The starting design is a 78-residue minibinder that lays its second and third helices across the strands and loops of a PKD domain-containing protein from Methanosarcina. Every structure and every verdict on binding here comes from computation rather than experiment.

Target sequence: MIKNAAGSNTKTIKNYITVNAAPTKPVAAFSAKPASGKVPLKVQFTDKSTGSPISWKWSFGDGRYSTVKNPAHTYSKAGKYTVSLTVKNAKGSNTKTMAGYITVSKK

Starting binder: NVFVERMVDNFVDRVLELAEKGLLDEESVEIIVDIMLRMIVMLAKNGVSPEVIEKVEKKFRDALEKIAKIMEESSSHQ

Co-folded model of the target and the binder:
Amino acid sequence: MIKNAAGSNTKTIKNYITVNAAPTKPVAAFSAKPASGKVPLKVQFTDKSTGSPISWKWSFGDGRYSTVKNPAHTYSKAGKYTVSLTVKNAKGSNTKTMAGYITVSKK
Amino acid sequence: NVFVERMVDNFVDRVLELAEKGLLDEESVEIIVDIMLRMIVMLAKNGVSPEVIEKVEKKFRDALEKIAKIMEESSSHQ
Repeated sequence: MIKNAAGSNTKTIKNYITVNAAPTKPVAAFSAKPASGKVPLKVQFTDKSTGSPISWKWSFGDGRYSTVKNPAHTYSKAGKYTVSLTVKNAKGSNTKTMAGYITVSKK
Repeated sequence: NVFVERMVDNFVDRVLELAEKGLLDEESVEIIVDIMLRMIVMLAKNGVSPEVIEKVEKKFRDALEKIAKIMEESSSHQ
């Protein structure tokens, strides 16, 4: 008798076939430089997201928005600003929110 | 695959033309992103290869980057 168990071979083949996983839901991440200063404060935001997003939407906390991946934004009024980044791909979206992330002081 | 890529190219060209004419606002761009994502899902459901889908994703990503720059330049020239 020279018959091998078909079940064992089937499992091995399935493992090889599943190597190429589909893209995953993105994970939003970002940094800012500088995070504080006097008015007017120009801040460079840098995308640090993973999951190969195709779109970016920034909320700077002052009622202004951007769809640029790495926007520069100038804050004209003193305050503490909550910044959020929403990123999207075909598997879904993710938002990171940093409360009071940017601190802008009066001159 | 040639049909998919031509369809995507035609869509992208139309959207870029609207951006260049100053006919897109922030809300319109969000609708365009939703359409692009739905197209990618539909392609995957219809058995389009991962390699073609990756090319489509790159085309959409590049188009959205151009739109963002065009819209920033348009607002600074007002």

On the binder's helix 2, E26 rests on target Y65, V33 on target S55, L37 on target I54, K88 and N89, and both I40 and V41 on target A90. E30 and D34 form salt bridges with target K57 and K88, respectively. On helix 3, R61 hydrogen-bonds to the backbone of target P53 and lies against target I54 and W56, while A68 meets target V68.

All mutations are in the binder, and each mutant is compared with its parent, the best design so far.

## Mutant 1

Do D34->S, L64->R and E72->Q together help, hurt or make no difference? They are predicted to hurt. Serine cannot keep D34's salt bridge to target K88, arginine brings charge where L64 grazed target I54 and S55, and E72 only brushed target V68. No reliable pose emerges, and the three effects cannot be separated.

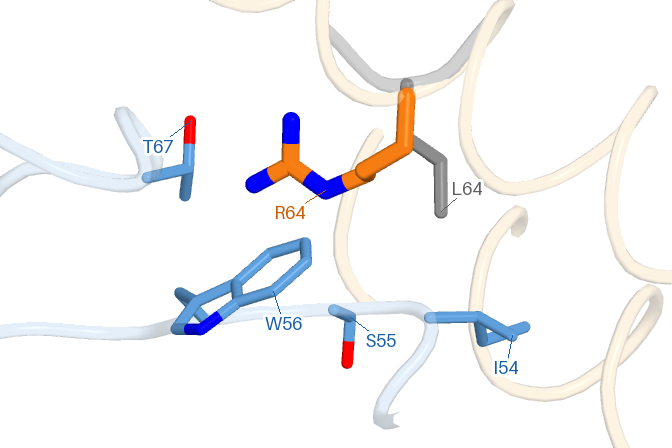
L64->R overlaid on the parent's pose near target I54 and S55, with the old side chain gray, the new one orange and target residues blue. In every panel, a dashed line is a polar contact in that particular model; some don't hold up in repeat predictions, and the text doesn't count them.

## Mutant 2

Is A68->S harmful or helpful? Harmful, the prediction says. Alanine's methyl group sits against target V68, and with serine the binder's placement becomes uncertain. A hydroxyl probably suits this nonpolar contact poorly.

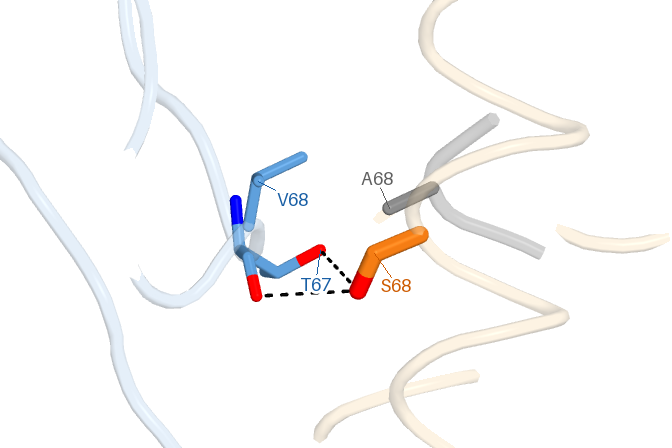
A68->S beside target T67 and V68.

## Mutant 3

Should we worry that V41->F might spoil binding? Yes, binding is predicted to worsen. Valine rests on target A90, and the mutant has no dependable pose. A rigid ring may be hard to accommodate against that loop.

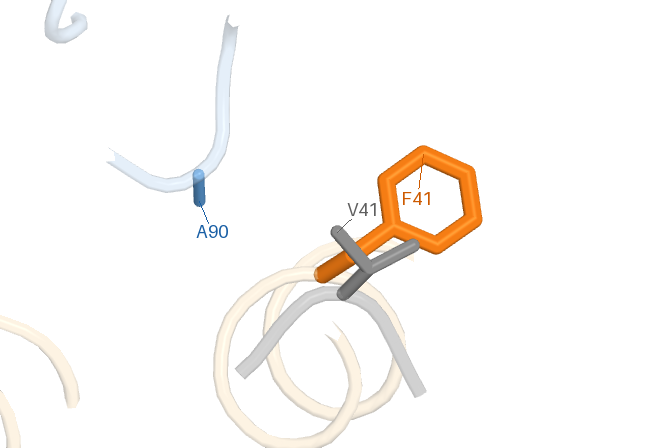
V41->F beside target A90.

## Mutant 4

What does A68->Y do to binding? It impairs predicted binding, leaving the docking uncertain. Tyrosine offers much more surface to target V68 than alanine does, but there may be no room for it.

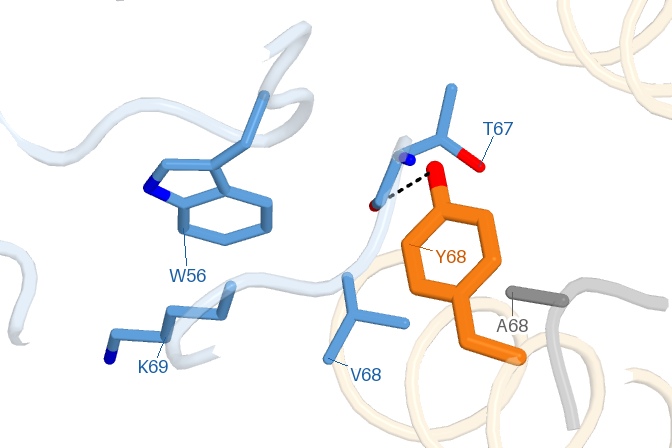
A68->Y among target W56, T67, V68 and K69.

## Mutant 5

Does I40->V improve the fit to the target? No, modelled binding worsens, and no clear pose is found. Valine is one carbon shorter, perhaps too short to preserve isoleucine's contact with target A90.

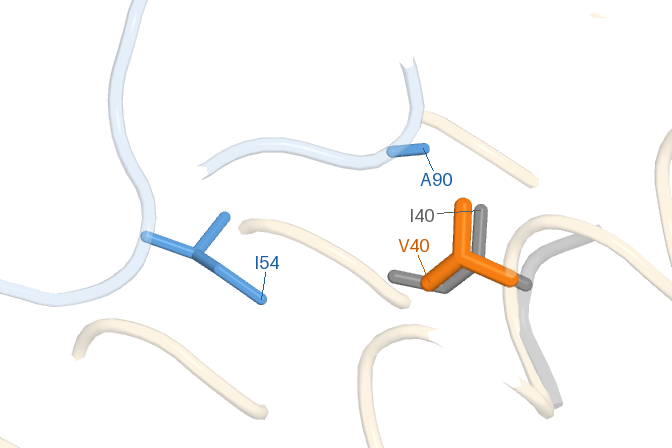
I40->V near target I54 and A90.

## Mutant 6

How does L64->M rate: helpful, harmful or neutral? It is predicted to help, and this mutant becomes the parent. Leucine only skimmed target I54 and S55, whereas methionine packs against I54, plausibly because its flexible, nonpolar chain reaches farther. Binder M36 also gains contact with target I54, and binder L37 with target A90.

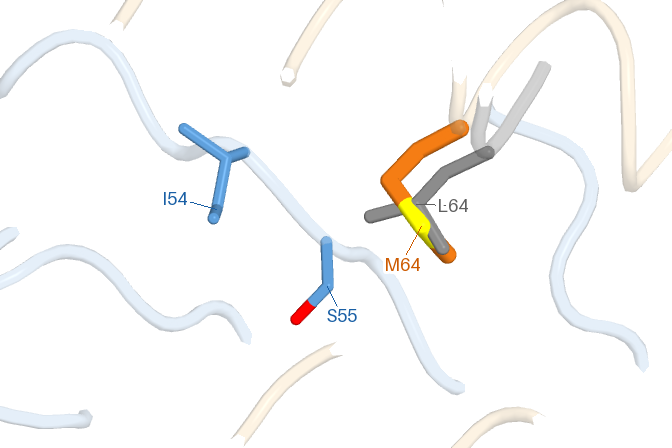
L64->M beside target I54 and S55.

## Mutant 7

Is the combination of E30->D, V41->I and A68->E harmful or helpful? Very harmful in the model, with no trustworthy pose. Aspartate shortens the side chain that bridges to target K57, isoleucine adds bulk near target A90, and glutamate puts charge against target V68. Any of these could be responsible.

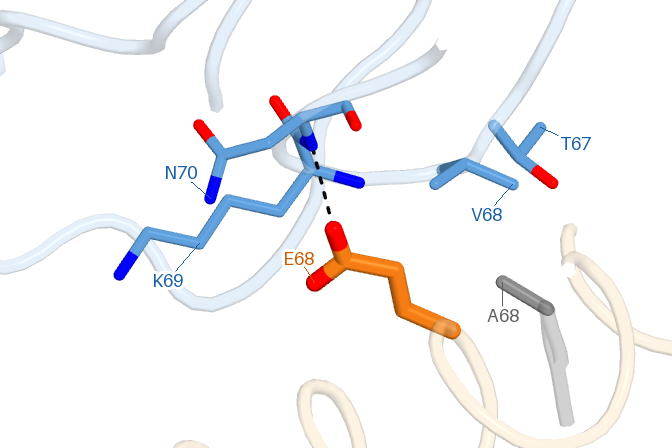
A68->E near target T67, V68, K69 and N70.

## Mutant 8

Is there reason to fear L37->Y, E54->M and E57->R together? Yes, predicted binding falls sharply, and the pose is unresolved. L37 was nestled against target I54, N89 and A90, while the two helix 3 glutamates hardly touched the target. Crowding by tyrosine is plausible, but this mutant does not isolate it.

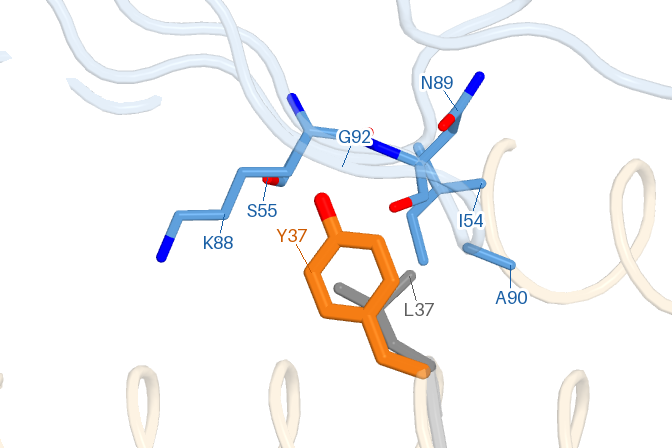
L37->Y overlaid on the parent's pose near target I54, K88, N89 and A90.

## Mutant 9

What effect does V41->R have? It enhances predicted binding and is carried forward. In the parent, valine only grazes target A90. Arginine hydrogen-bonds to that residue's backbone, suggesting that the loop rewards a long, flexible donor. Binder R61 also settles against target P53, although binder L37 loses its packing on target A90.

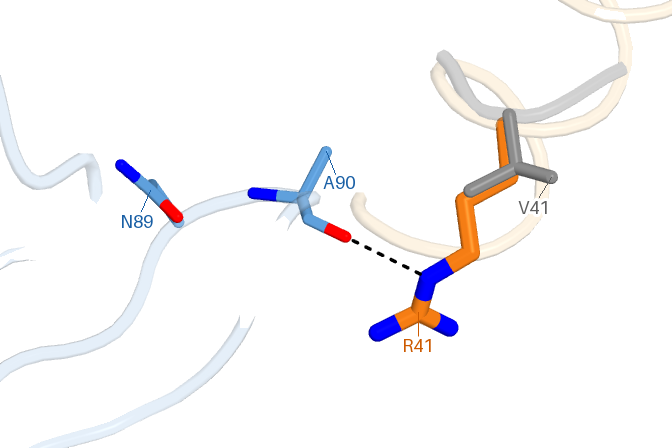
V41->R beside target N89 and A90.

## Mutant 10

Do R41->M, R61->Y and E65->I make the surfaces more complementary? No, computed binding is much worse, without a credible pose. The mutations remove both arginines that bond to target backbone, R41 at A90 and R61 at S52, and put a nonpolar group near target W56 and K69. Their separate costs are unknown.

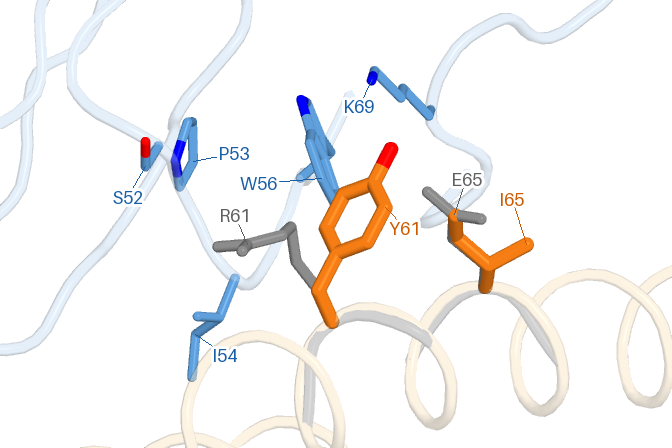
R61->Y and E65->I overlaid on the parent's pose near target S52, P53, I54, W56 and K69.

## Mutant 11

Do L37->Y, R61->V and A68->F help, hurt or change nothing? They hurt predicted binding badly, and the binder finds no definite position. Rings replace leucine against target I54, K88 and N89 and alanine against target T67 and V68, while valine cannot make R61's hydrogen bond. Crowding may matter, though no single mutation can be blamed.

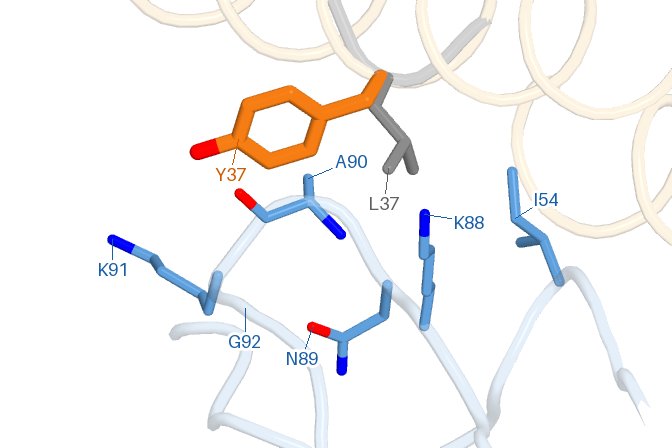
L37->Y overlaid on the parent's pose near target I54, K88, N89 and A90.

## Mutant 12

Is A44->E harmful or helpful? Neither, going by the prediction, so the parent stays. Alanine on helix 2 has no lasting target contact, and glutamate forms a salt bridge with target K91. Water may compete for this charge pair, leaving little net gain.

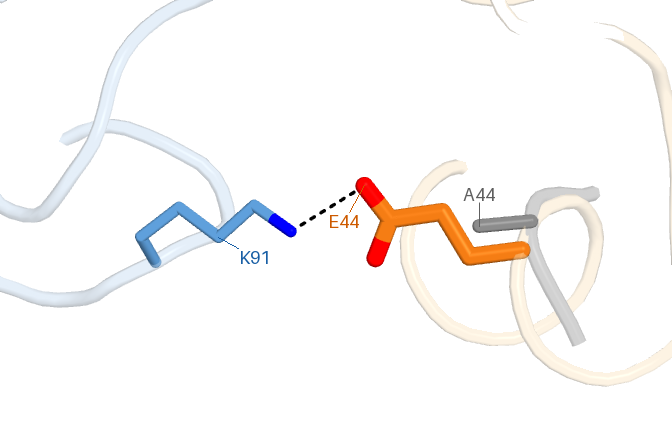
A44->E beside target K91.

## Mutant 13

Should M36->Q worry us? Yes, binding is predicted to weaken greatly. Methionine packs against target I54, but glutamine scarcely reaches it, and binder R61 loses its hydrogen bond to target S52. The two side chains are similar in size, so the likely trouble is a polar amide in nonpolar surroundings.

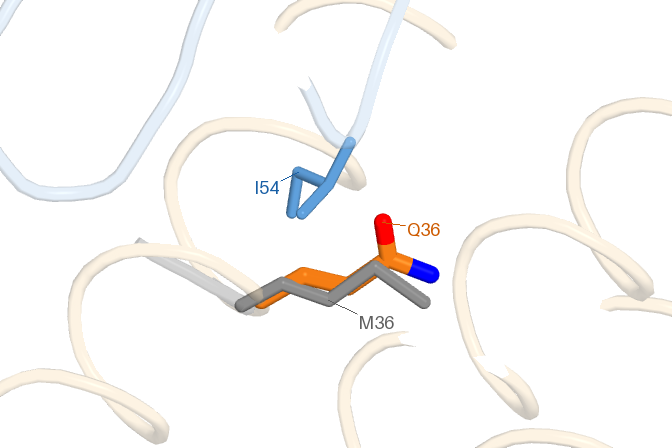
M36->Q beside target I54.

## Mutant 14

What does R41->F do to binding? It severely impairs modelled binding, and no convincing pose remains. Phenylalanine cannot donate a hydrogen bond to the backbone of target A90. It also lost to valine here, so its shape is probably part of the problem.

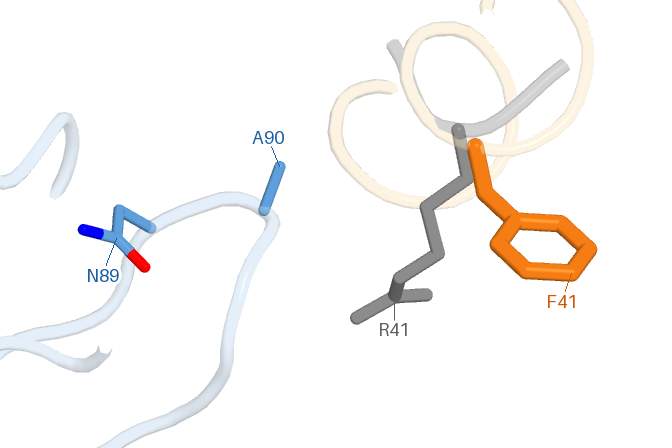
R41->F beside target N89 and A90.

## Mutant 15

Does R61->A improve complementarity? No, predicted binding is about the same, and arginine is retained. Alanine gives up the backbone hydrogen bond to target S52 and the contact with target P53, yet still packs on target I54 and W56. That packing may be what this position mainly contributes.

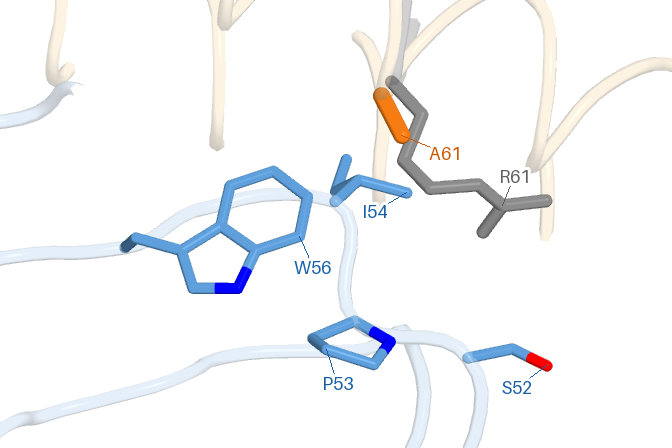
R61->A near target S52, P53, I54 and W56.

## Mutant 16

How does V29->A rate: helpful, harmful or neutral? It is predicted to hurt. Valine on helix 2 only brushes target T67, and alanine makes no steady contact. Binder M36 and R61 also lose their packing on target I54 and P53, respectively, so valine may help position the helices.

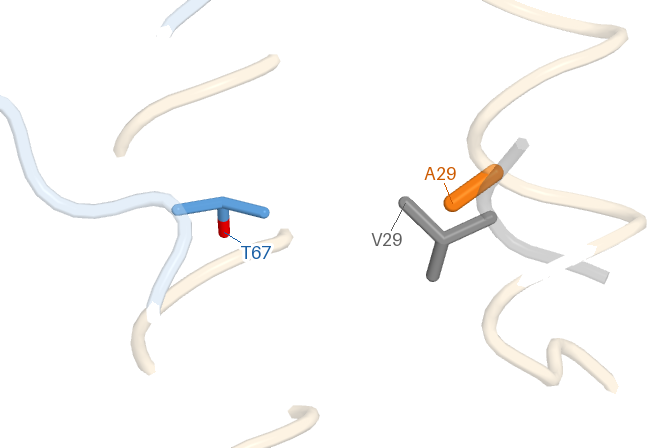
V29->A near target T67.

## Mutant 17

Is M64->P harmful or helpful? Very harmful, according to the model, which cannot place the binder with confidence. Methionine touches target I54 only lightly in this parent, so the likelier cause is distortion of helix 3: proline lacks the backbone NH that a helix needs.

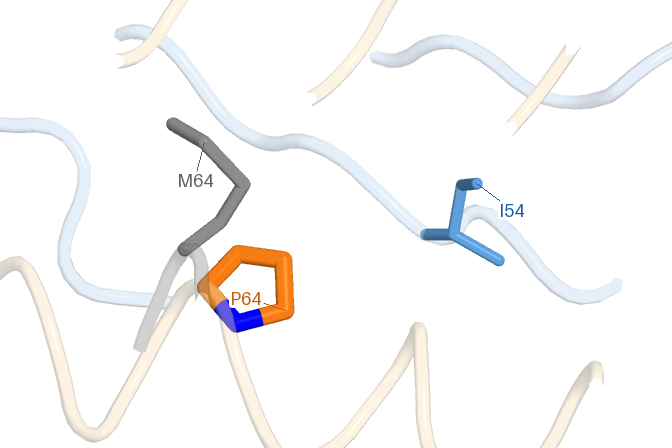
M64->P near target I54.

## Mutant 18

Should we worry that E65->Q, K69->R and S76->D might spoil binding? No, predicted binding improves greatly, and all three pass into the new parent. Binder E65 barely met target W56 and K69. Glutamine hydrogen-bonds to the backbone of target T67 and K69 and packs on target V68 and K69, perhaps because an amide can donate hydrogen bonds as well as accept them.

Binder R69 reaches target V68, where lysine had no steady contact, while position 76 stays off the target. Binder E57 gains packing on target I54, as binder M36 and R61 lose theirs on target I54 and P53. The new contacts point to Q65 and R69, but neither is tested alone.

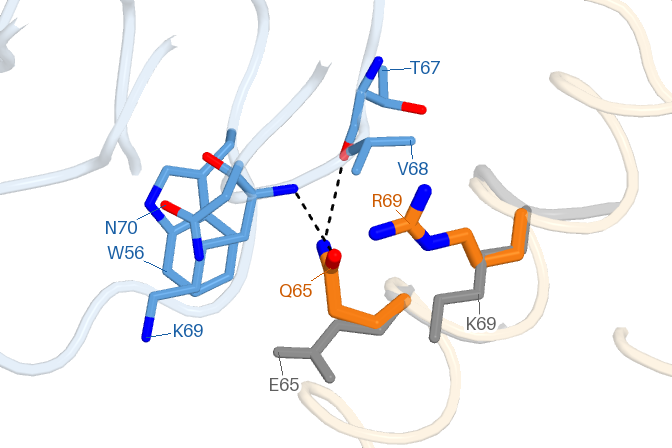
E65->Q and K69->R near target T67, V68 and K69.

## Mutant 19

What effect does A68->D have? It strongly impairs predicted binding and leaves the pose in doubt. Alanine fits against target T67 and V68, where aspartate would probably bury an unpaired charge.

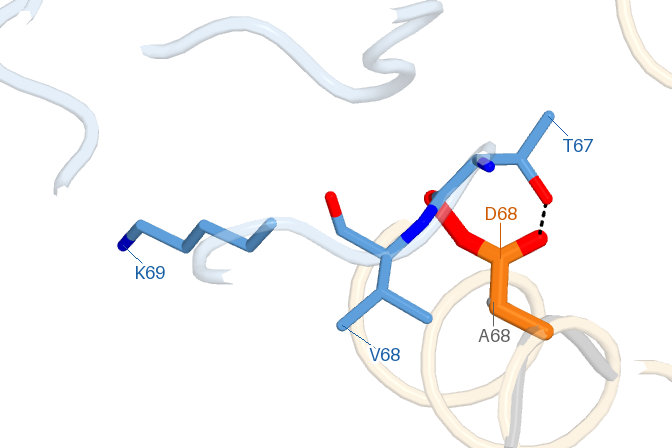
A68->D near target T67, V68 and K69.

## What the target favors

The best design overall is mutant 18, carrying V41->R, L64->M, E65->Q, K69->R and S76->D. Its predicted binding is far better than the starting design's, and its interface is modelled with confidence.

Final binder: NVFVERMVDNFVDRVLELAEKGLLDEESVEIIVDIMLRMIRMLAKNGVSPEVIEKVEKKFRDAMQKIARIMEESSDHQ

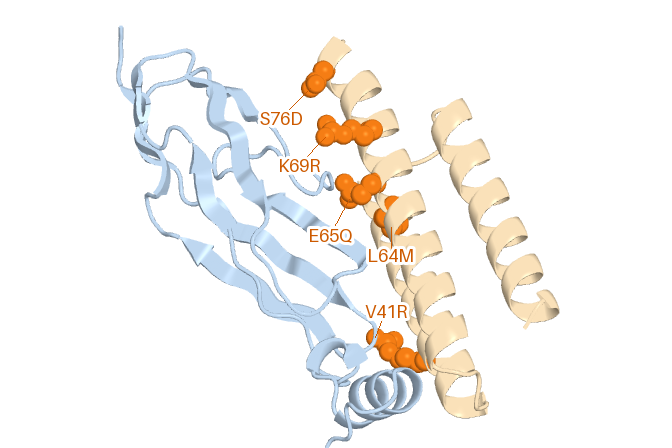
The final complex, with the target pale blue, the binder pale orange and side chains that differ from the start as orange spheres.

The predictions favor nonpolar side chains around target I54 and A90, with methionine at binder positions 36 and 64 and isoleucine at 40. L37 holds its place against target I54, K88 and N89, though it is never mutated alone. Hydrogen bonds to target loop backbone accompany two of the gains: binder R41 at A90, and binder Q65 at T67 and K69, with binder R69 alongside on target V68. Binder E26 and E30 pair with target K57, but an extra salt bridge from position 44 brings no clear benefit, and position 61 does about as well with alanine as with arginine.

The predictions also favor keeping alanine at binder position 68, where every larger or more polar replacement belongs to a poorer mutant. They argue against phenylalanine at 41, glutamine at 36, trimming V29 or I40, and proline at 64 within helix 3.